# Fitting a nanobody to a GntR-family regulator

How does a binder hold a surface where oily side chains, charges and exposed backbone lie side by side? It has to cover the nonpolar groups while giving a partner to each polar group it takes away from water. That is the problem posed by this site on a GntR-family bacterial regulatory protein from Bacillota.

Target sequence, possibly a single domain: MFFIDTLSEVPIYTQICNGIIKEIAEGNLKNGDELPSVRQLAKDFGINPMTVNKAYGILKSENIIEIDRRIGSIVYVRCTKKILKT

Starting nanobody (VHH): QVQLVESGGGSVQAGGSLRLSCAASGSTSSIVATGWYRQAPGKQRELVAAIYRNGITRYADFVKGRFTISRDNAKNTVYLQMNSLKPEDTAVYYCKAAAYNDGGSPDNIKYWGQGTQVTVSS

Co-folded model of the target and the binder:
């Protein structure tokens, strides 16, 4: 899992988005893989759940992840585009 | 609210040592990271070292093992032990803290101290 720098001027939600994209690009996360819930990821990083929710919302709007409310709000990778490492 | 007060600056000969302190007061339980930054005349403020709530530390490349950041949670104080000081280390050193923001903002609140002067003479 990637590092979150809480001192950085880069917004935390941006760091989360970039970290997940990087893990996908490196092959550490694949389509269909389950991601932690908003609550669990927030607990793991020691951050506000609203920050994770914003990051996941952005990733969903970019078609990188999906949130399946039908099966207990499971978050999983649904990237249909090739992600380039930057 | 969080207030940060730096101390421990001063003048020292090259090769010497100083220990900076950053004492935090107020809502200190909300602090998730503390870092030391420096600014020399005519230069931009730059990161020196950081310590995070989980115990991870980070150092700028120019530190090269000469400085050590540490934390005393009982005193709400973060230290920067500076050894093998060089004239190039002359700067105002600032403490920065990031604090948890539970007021609906998706980001942390940043606080700065007033700075403490470090002068290293040849």

All structures and changes in binding here are computed, and no experiment has checked them. Numbering runs sequentially along each chain, without an antibody scheme, and residues belong to the nanobody unless marked as the target's. Each design is built on and compared with the working design, initially the starting nanobody. Its mutations are kept only if it is predicted to do better.

## CDR3 and its neighbours

Design 1. Does K96M/P106Q do anything to binding?

Prediction: Yes, it weakens it greatly, leaving no reliable pose. In CDR3, Lys96 forms a salt bridge with target Glu9, rests against target Leu7 and hydrogen-bonds to its backbone. Methionine keeps the length but can supply neither polar bond. Gln106 replaces a rigid ring lying against target Tyr13, Thr51 and Lys54, so either mutation could be responsible.

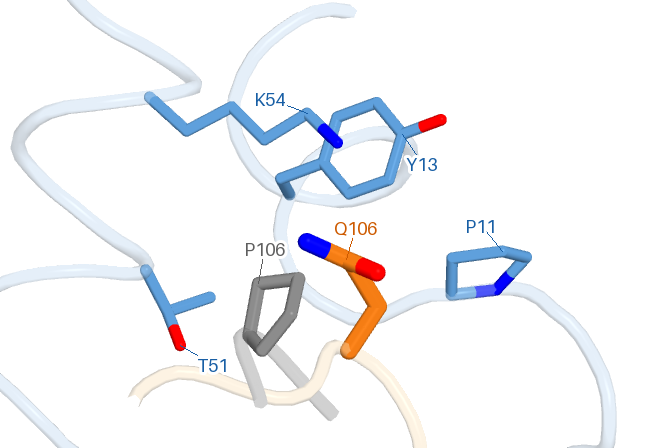
P106Q near target Pro11, Tyr13, Thr51 and Lys54, with the old side chain gray, the new one orange and target residues blue. Dashes in these pictures mark polar contacts in a single prediction; the description keeps to bonds found in a majority of the models.

Design 2. Does G35L/I56A/S105Y/P106F affect how the nanobody binds?

Prediction: It seems to: binding weakens sharply, and the placement becomes uncertain. Gly35 in CDR1 grazes target Leu7, Ser105 grazes target Asn48, and Ile56 in CDR2 has no lasting contact. Adding a leucine and two aromatic rings may crowd the interface or reshape CDR3.

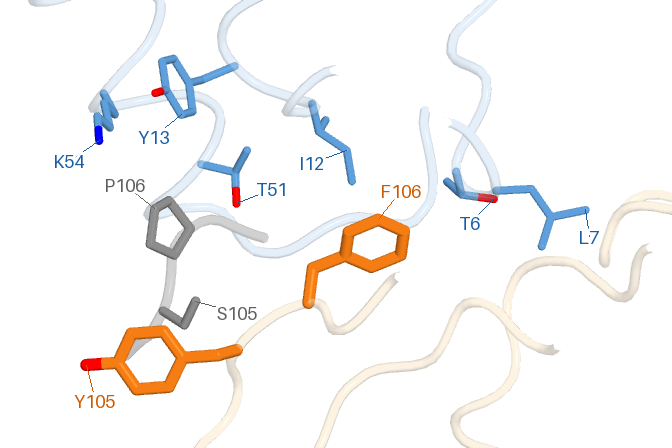
P106F and S105Y, overlaid on the earlier pose, near target Ile12, Tyr13, Thr51 and Lys54.

Design 3. For binding, is Y52R/R58H/A98S/P106W an upgrade or a downgrade?

Prediction: A downgrade, with no dependable pose. In CDR2, Tyr52 and Arg58 both lean on target Phe3 and engage target Asp5, by a hydrogen bond and a salt bridge respectively. Arg52 gives up the aromatic ring, while His58 is shorter and mostly uncharged. Ala98, against target Leu7, and Pro106 also change, so the cause stays open.

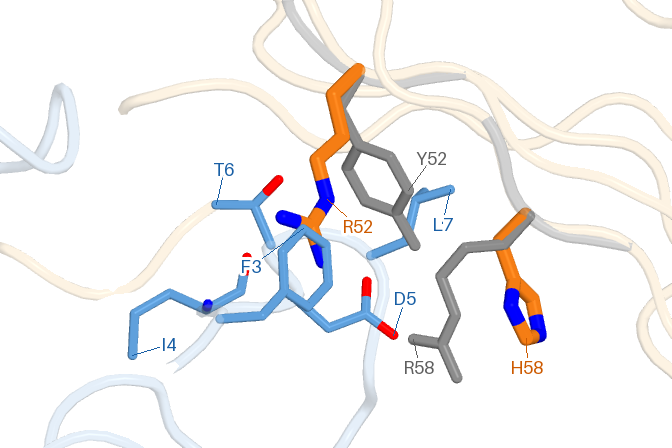
Y52R and R58H, overlaid on the earlier pose, near target Phe3, Asp5 and Leu7.

Design 4. After K96R/S105D, does binding go down?

Prediction: Yes, it goes down, and no clear pose emerges. Arginine keeps the charge that Lys96 offers target Glu9, but its broad tip may fit poorly beside target Leu7. The new acid at 105, near target Asn48, could also be at fault.

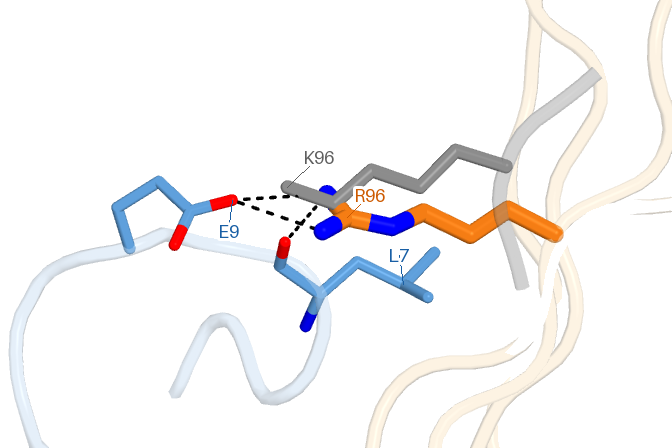
K96R beside target Leu7 and Glu9.

Design 5. Does G35I/K96V/N101Y/K110T make any difference to binding?

Prediction: Yes, it weakens it severely, and the pose is unresolved. Lys96 and Lys110 both reach target Leu7, which short, branched replacements may struggle to do, and Val96 cannot pair with target Glu9. Bulk also arrives at 35 and at 101, whose backbone hydrogen-bonds to target Asn48.

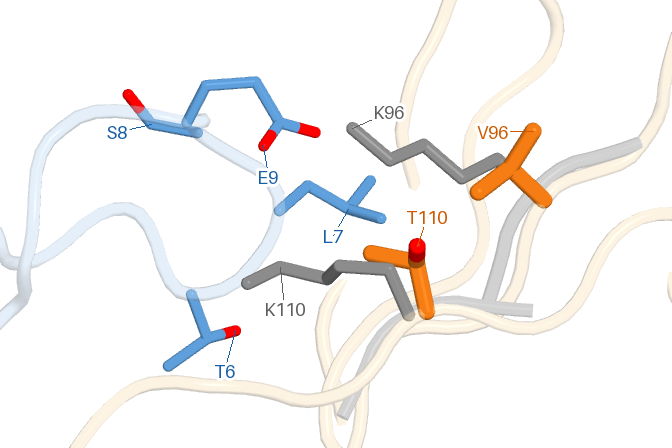
K110T and K96V, overlaid on the earlier pose, near target Leu7, Ser8 and Glu9.

Design 6. Does A98D/G104Y change how the nanobody binds?

Prediction: It appears to: binding is much weaker, without a settled pose. Ala98 touches target Leu7, and burying a carboxylate against leucine is probably costly. Replacing Gly104, which brushes target Met50, may also restrict the loop.

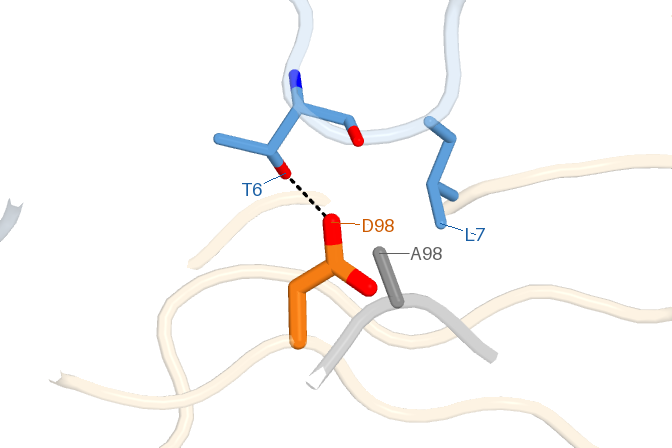
A98D beside target Thr6 and Leu7.

## Around the target's Thr6 and Phe45

Design 7. Is N54R/A98S a step up or a step down for binding?

Prediction: A step up, and this becomes the working design. Ser98 keeps alanine's contact with target Leu7, adds packing against target Thr6 and hydrogen-bonds to that threonine's backbone. A small hydroxyl seems to suit this partly polar spot. Position 54 in CDR2 has no stable contact before or after, so serine is the likelier contributor, though it is not tested alone.

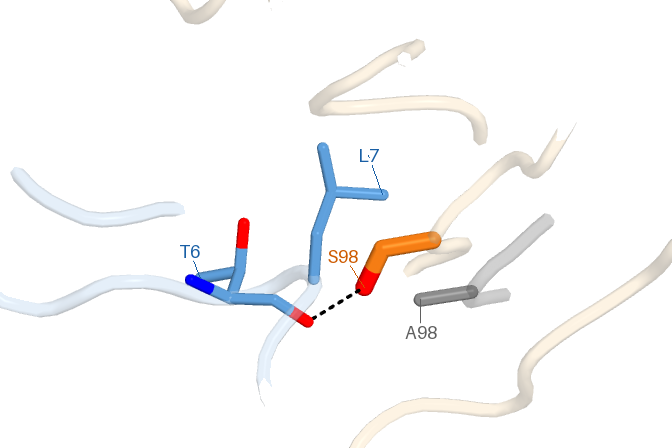
A98S beside target Thr6 and Leu7.

Design 8. Does binding fall with A50S/R58L/S98R/K110R?

Prediction: Yes, it falls steeply, and the nanobody has no convincing placement. Arg98 puts a long, charged chain where serine fits against target Thr6 and Leu7, and Leu58 cannot form a salt bridge with target Asp5. Ser50 and Arg110 alter the surroundings of the same target leucine, so crowding and lost charge pairing are both plausible.

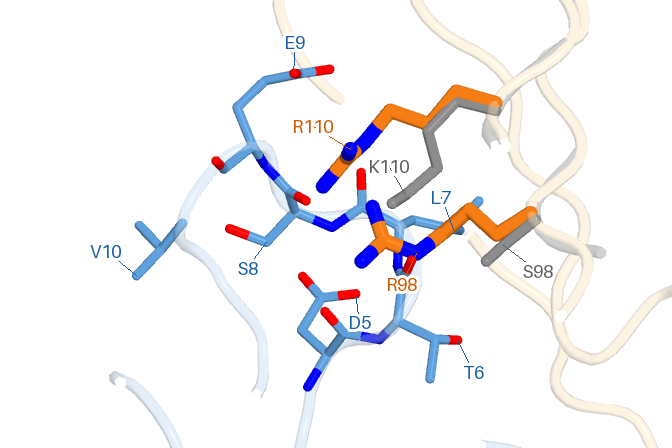
S98R and K110R, overlaid on the earlier pose, near target Thr6, Leu7, Ser8 and Glu9.

Design 9. Does R53L/D102S/G103D/S105P do anything to binding?

Prediction: Yes, it strengthens it, and all four mutations join the working design. In CDR2, Arg53 hydrogen-bonds to the backbone of target Lys43 and Asp44 and touches target Gly46. Leu53 instead packs against target Phe45, a natural nonpolar partner, while Arg54 picks up a bond to the backbone of target Asp44. In CDR3, Ser102 only skims target Asn48, and Asp103 and Pro105 have no persistent contact. Proline may stiffen the loop, but the credit cannot be divided.

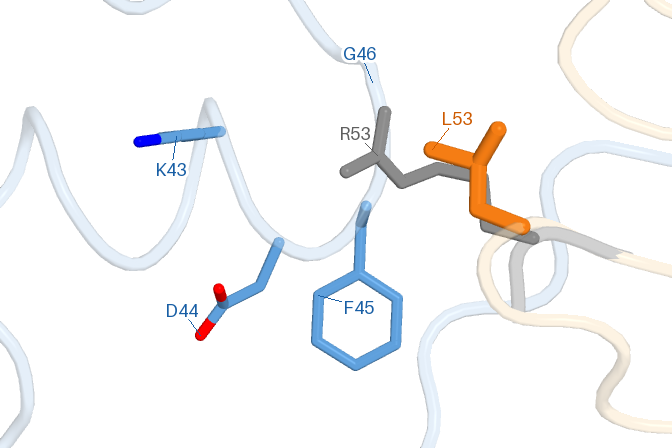
R53L near target Lys43, Asp44, Phe45 and Gly46.

Design 10. Does A33E/R58K/A97V/G104P influence binding?

Prediction: It seems to: binding weakens. In CDR1, Glu33 keeps alanine's contact with target Leu7 and adds hydrogen bonds to target Thr6, but brings its negative charge close to target Asp5. Tyr52 loses its bond to that aspartate and its packing on target Leu7, and Arg54 loses its backbone partner. Lys58 pairs with target Asp5, Pro104 meets target Met50, and Val97 stays marginal. Repulsion and the lost contacts plausibly outweigh the gains.

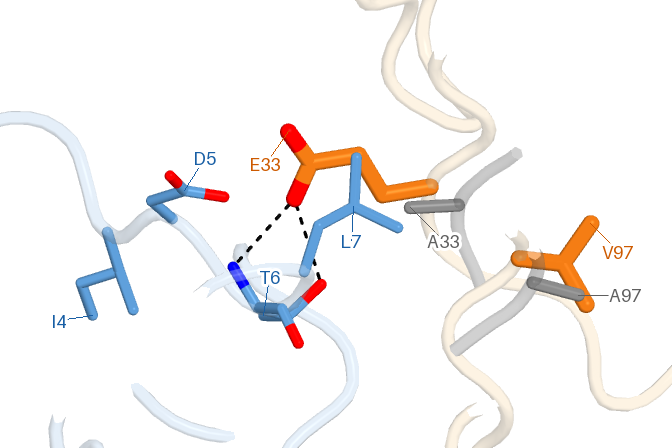
A33E and A97V near target Asp5, Thr6 and Leu7.

Design 11. For binding, is V32R/Y52W/L53R/K96Y an upgrade or a downgrade?

Prediction: A large downgrade, with no trustworthy pose. Val32 in CDR1 sits against target Thr6 and Gly46, where arginine may be too large. Trp52 lacks tyrosine's hydroxyl for target Asp5, Arg53 replaces the nonpolar partner of target Phe45, and Tyr96 has no charge for target Glu9. Any of these could contribute.

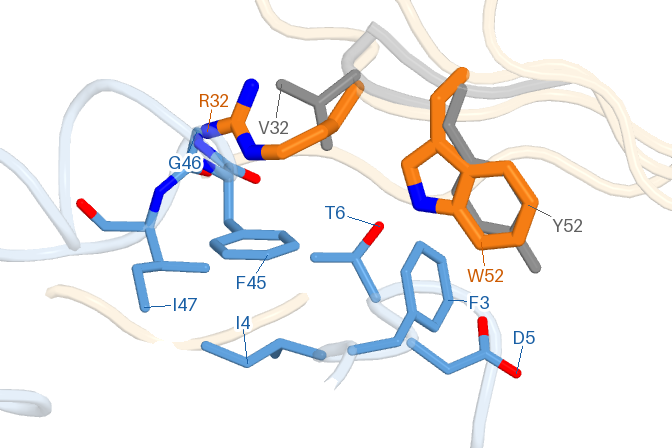
Y52W and V32R, overlaid on the earlier pose, near target Phe3, Asp5, Thr6 and Gly46.

Design 12. After V32Q/N108S, does binding go down?

Prediction: Yes, it does. Gln32 still meets target Thr6 but loses valine's contact with target Gly46, and Ser108 gives up asparagine's light contacts with target Ile12, Gly46 and Ile47. Leu53 also leaves target Phe45. Although Arg58 regains its salt bridge and Ser98 trades a backbone bond for one to the target Thr6 side chain, the fit around target Gly46 appears looser.

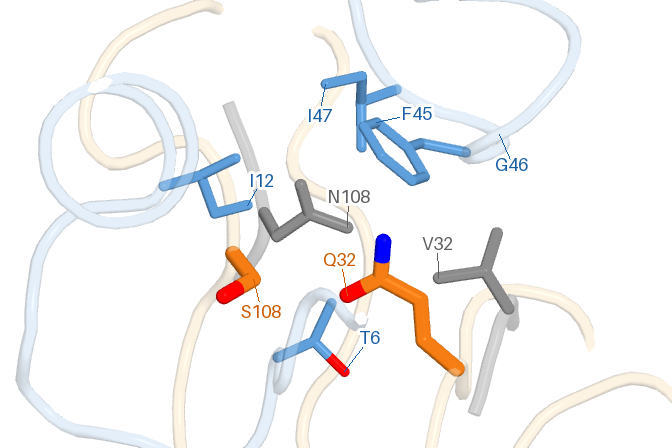
V32Q and N108S near target Thr6, Ile12, Gly46 and Ile47.

## The loops facing the target's Asp44 and Asn48

Design 13. Does A99V/P106S make any difference to binding?

Prediction: Yes, it strengthens it, and both mutations enter the working design. Their own contacts explain little: position 99 has no regular partner before or after, Pro106 has by now lost its hold, and Ser106 merely brushes target Thr51. Elsewhere, the backbones of Asn101 and Ser102 gain hydrogen bonds to target Asn48, and Arg58 pairs with target Asp5. This suggests an indirect effect through loop shape.

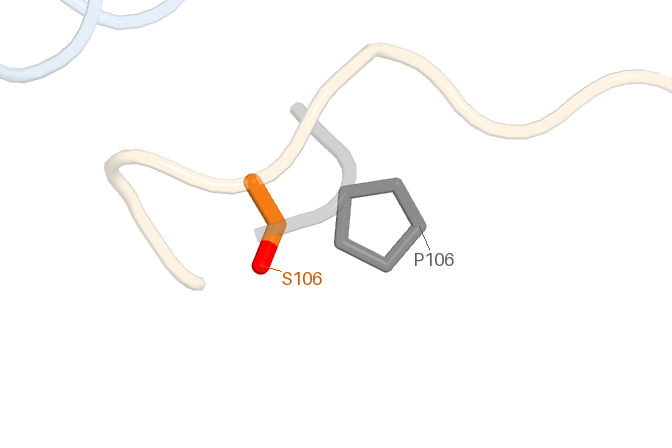
P106S, with no target residue close enough to be drawn.

Design 14. Does Y52K/Y100H/S102K/K110Q affect how the nanobody binds?

Prediction: It seems to: binding drops sharply, and the pose is no longer defined. Lys52 could complement target Asp5 but lacks the ring that covers target Phe3 and Leu7. His100 offers less surface to target Ile47 and Asn48, and Lys102 adds charge beside the latter. Gln110 shortens a chain that reaches target Leu7 and the backbone of target Ser8. Lost packing is a plausible common thread.

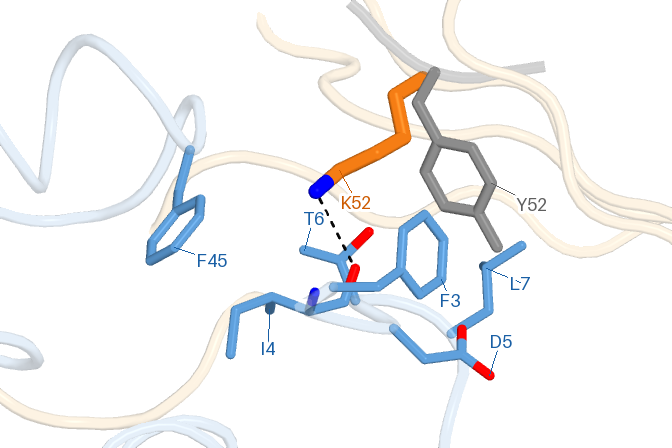
Y52K near target Phe3, Asp5 and Leu7.

Design 15. Is L53R/R54N a step up or a step down for binding?

Prediction: A step down. Restoring these starting residues removes leucine's packing against target Phe45, and Arg53 finds no stable partner. Arg54 has both a salt bridge and a backbone hydrogen bond to target Asp44, which the shorter, neutral Asn54 scarcely reaches. New contacts from Val32 and Gly104 do not compensate, supporting Leu53 and Arg54 as a pair.

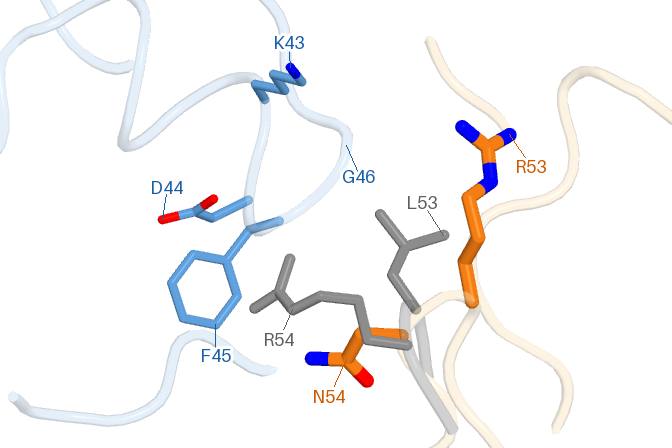
L53R and R54N near target Lys43, Asp44, Phe45 and Gly46.

Design 16. Does binding fall with R54F/Y100L/N101L/G104Y?

Prediction: Yes, it falls. Phe54 lies against target Asp44 but cannot answer its charge. Leu100 keeps tyrosine's packing partners and adds target Gly46, while the backbone bond to target Asn48 disappears at 101 and appears at 104. Arg58 loses its salt bridge, and Pro105 its backbone bond to target Thr51. Extra nonpolar surface seems a poor exchange for these polar links.

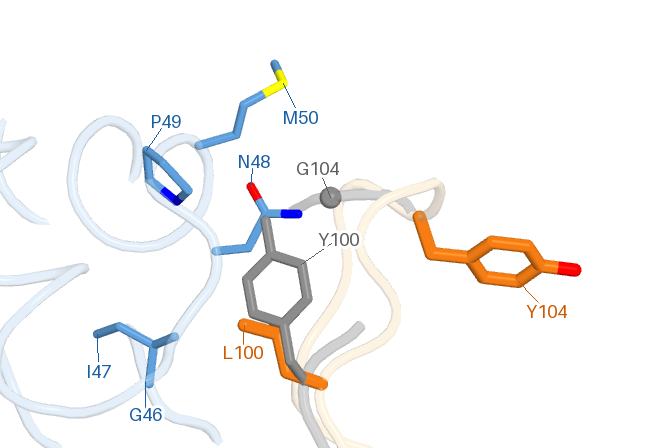
Y100L and G104Y near target Gly46, Ile47, Asn48 and Met50.

Design 17. Does T34M/S98D do anything to binding?

Prediction: Yes, it weakens it greatly, and no firm pose remains. Aspartate replaces the hydroxyl that bonds to the backbone of target Thr6 with a charge next to target Leu7. Design 6 makes Asp98 the stronger suspect, though Met34 also adds bulk in CDR1 where threonine just grazes that leucine.

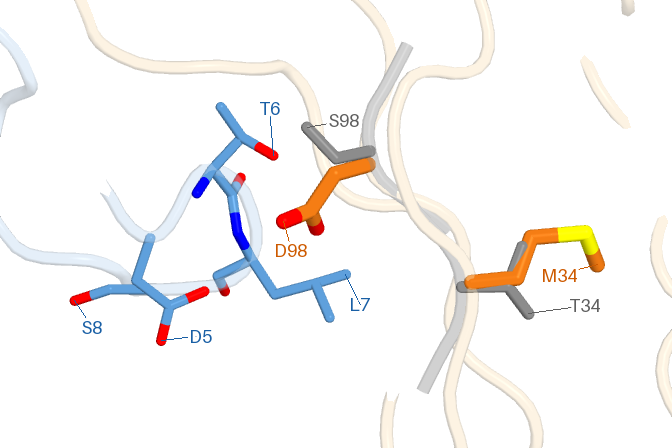
S98D and T34M, overlaid on the earlier pose, near target Asp5, Thr6 and Leu7.

Design 18. Does V32T/R54G/S102D/K110G change how the nanobody binds?

Prediction: It appears to: binding is far weaker. Thr32 preserves the contact with target Gly46, and Asp102 bonds to target Asn48 through its side chain instead of its backbone. Gly54 manages a backbone-to-backbone bond with target Asp44 but no salt bridge. Gly110 lets go of target Leu7 and Ser8, and Lys96 loses its pairing with target Glu9. These losses probably outweigh added contacts from Ser98, Tyr100 and Asn108.

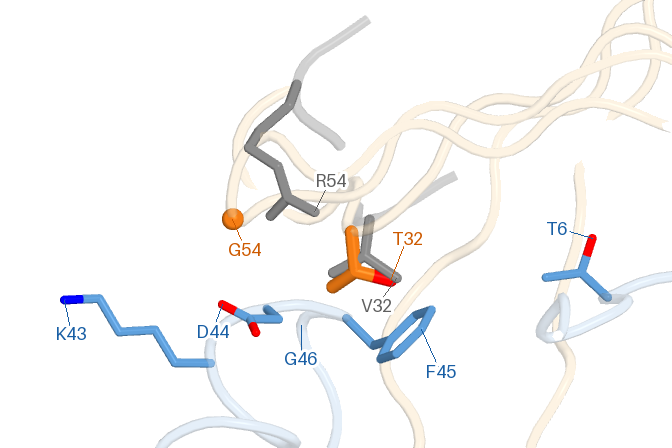
V32T and R54G near target Thr6, Asp44, Phe45 and Gly46.

## The whole interface

Design 13 is the best overall, carrying R53L/N54R/A98S/A99V/D102S/G103D/S105P/P106S. It is predicted to bind far better than the starting nanobody, with a confidently modelled interface.

Final sequence: QVQLVESGGGSVQAGGSLRLSCAASGSTSSIVATGWYRQAPGKQRELVAAIYLRGITRYADFVKGRFTISRDNAKNTVYLQMNSLKPEDTAVYYCKASVYNSDGPSDNIKYWGQGTQVTVSS

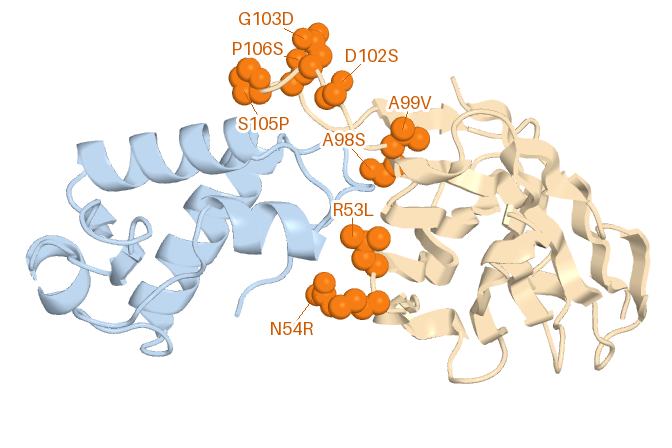
The final complex, with the target pale blue, the nanobody pale orange and side chains that differ from the start as orange spheres.

What does this target want? The predictions favor enclosing target Leu7 with small residues, Ala33 and Ser98, alongside the ring of Tyr52 and the long chains of Lys96 and Lys110. They favor positive partners for the target's acids: Arg58 for Asp5, Lys96 for Glu9 and Arg54 for Asp44. Nonpolar Leu53 suits target Phe45, and compact Val32 suits target Gly46.

Along CDR3, the modelled interface uses Tyr100 against target Ile47 and Asn48, backbone bonds from 101 and 102 to that asparagine, and Pro105 against target Met50, Thr51 and Lys54. Asp107 and Asn108 rest on target Ile12 and add bonds to the target's backbone.

Since the mutations come in groups, single-position rules remain inferences. Taken together, the predictions favor keeping Tyr52, Lys96 and Lys110, and avoiding charge or bulk at 98, an acid at 33 near target Asp5, and the trade of salt bridges for nonpolar surface.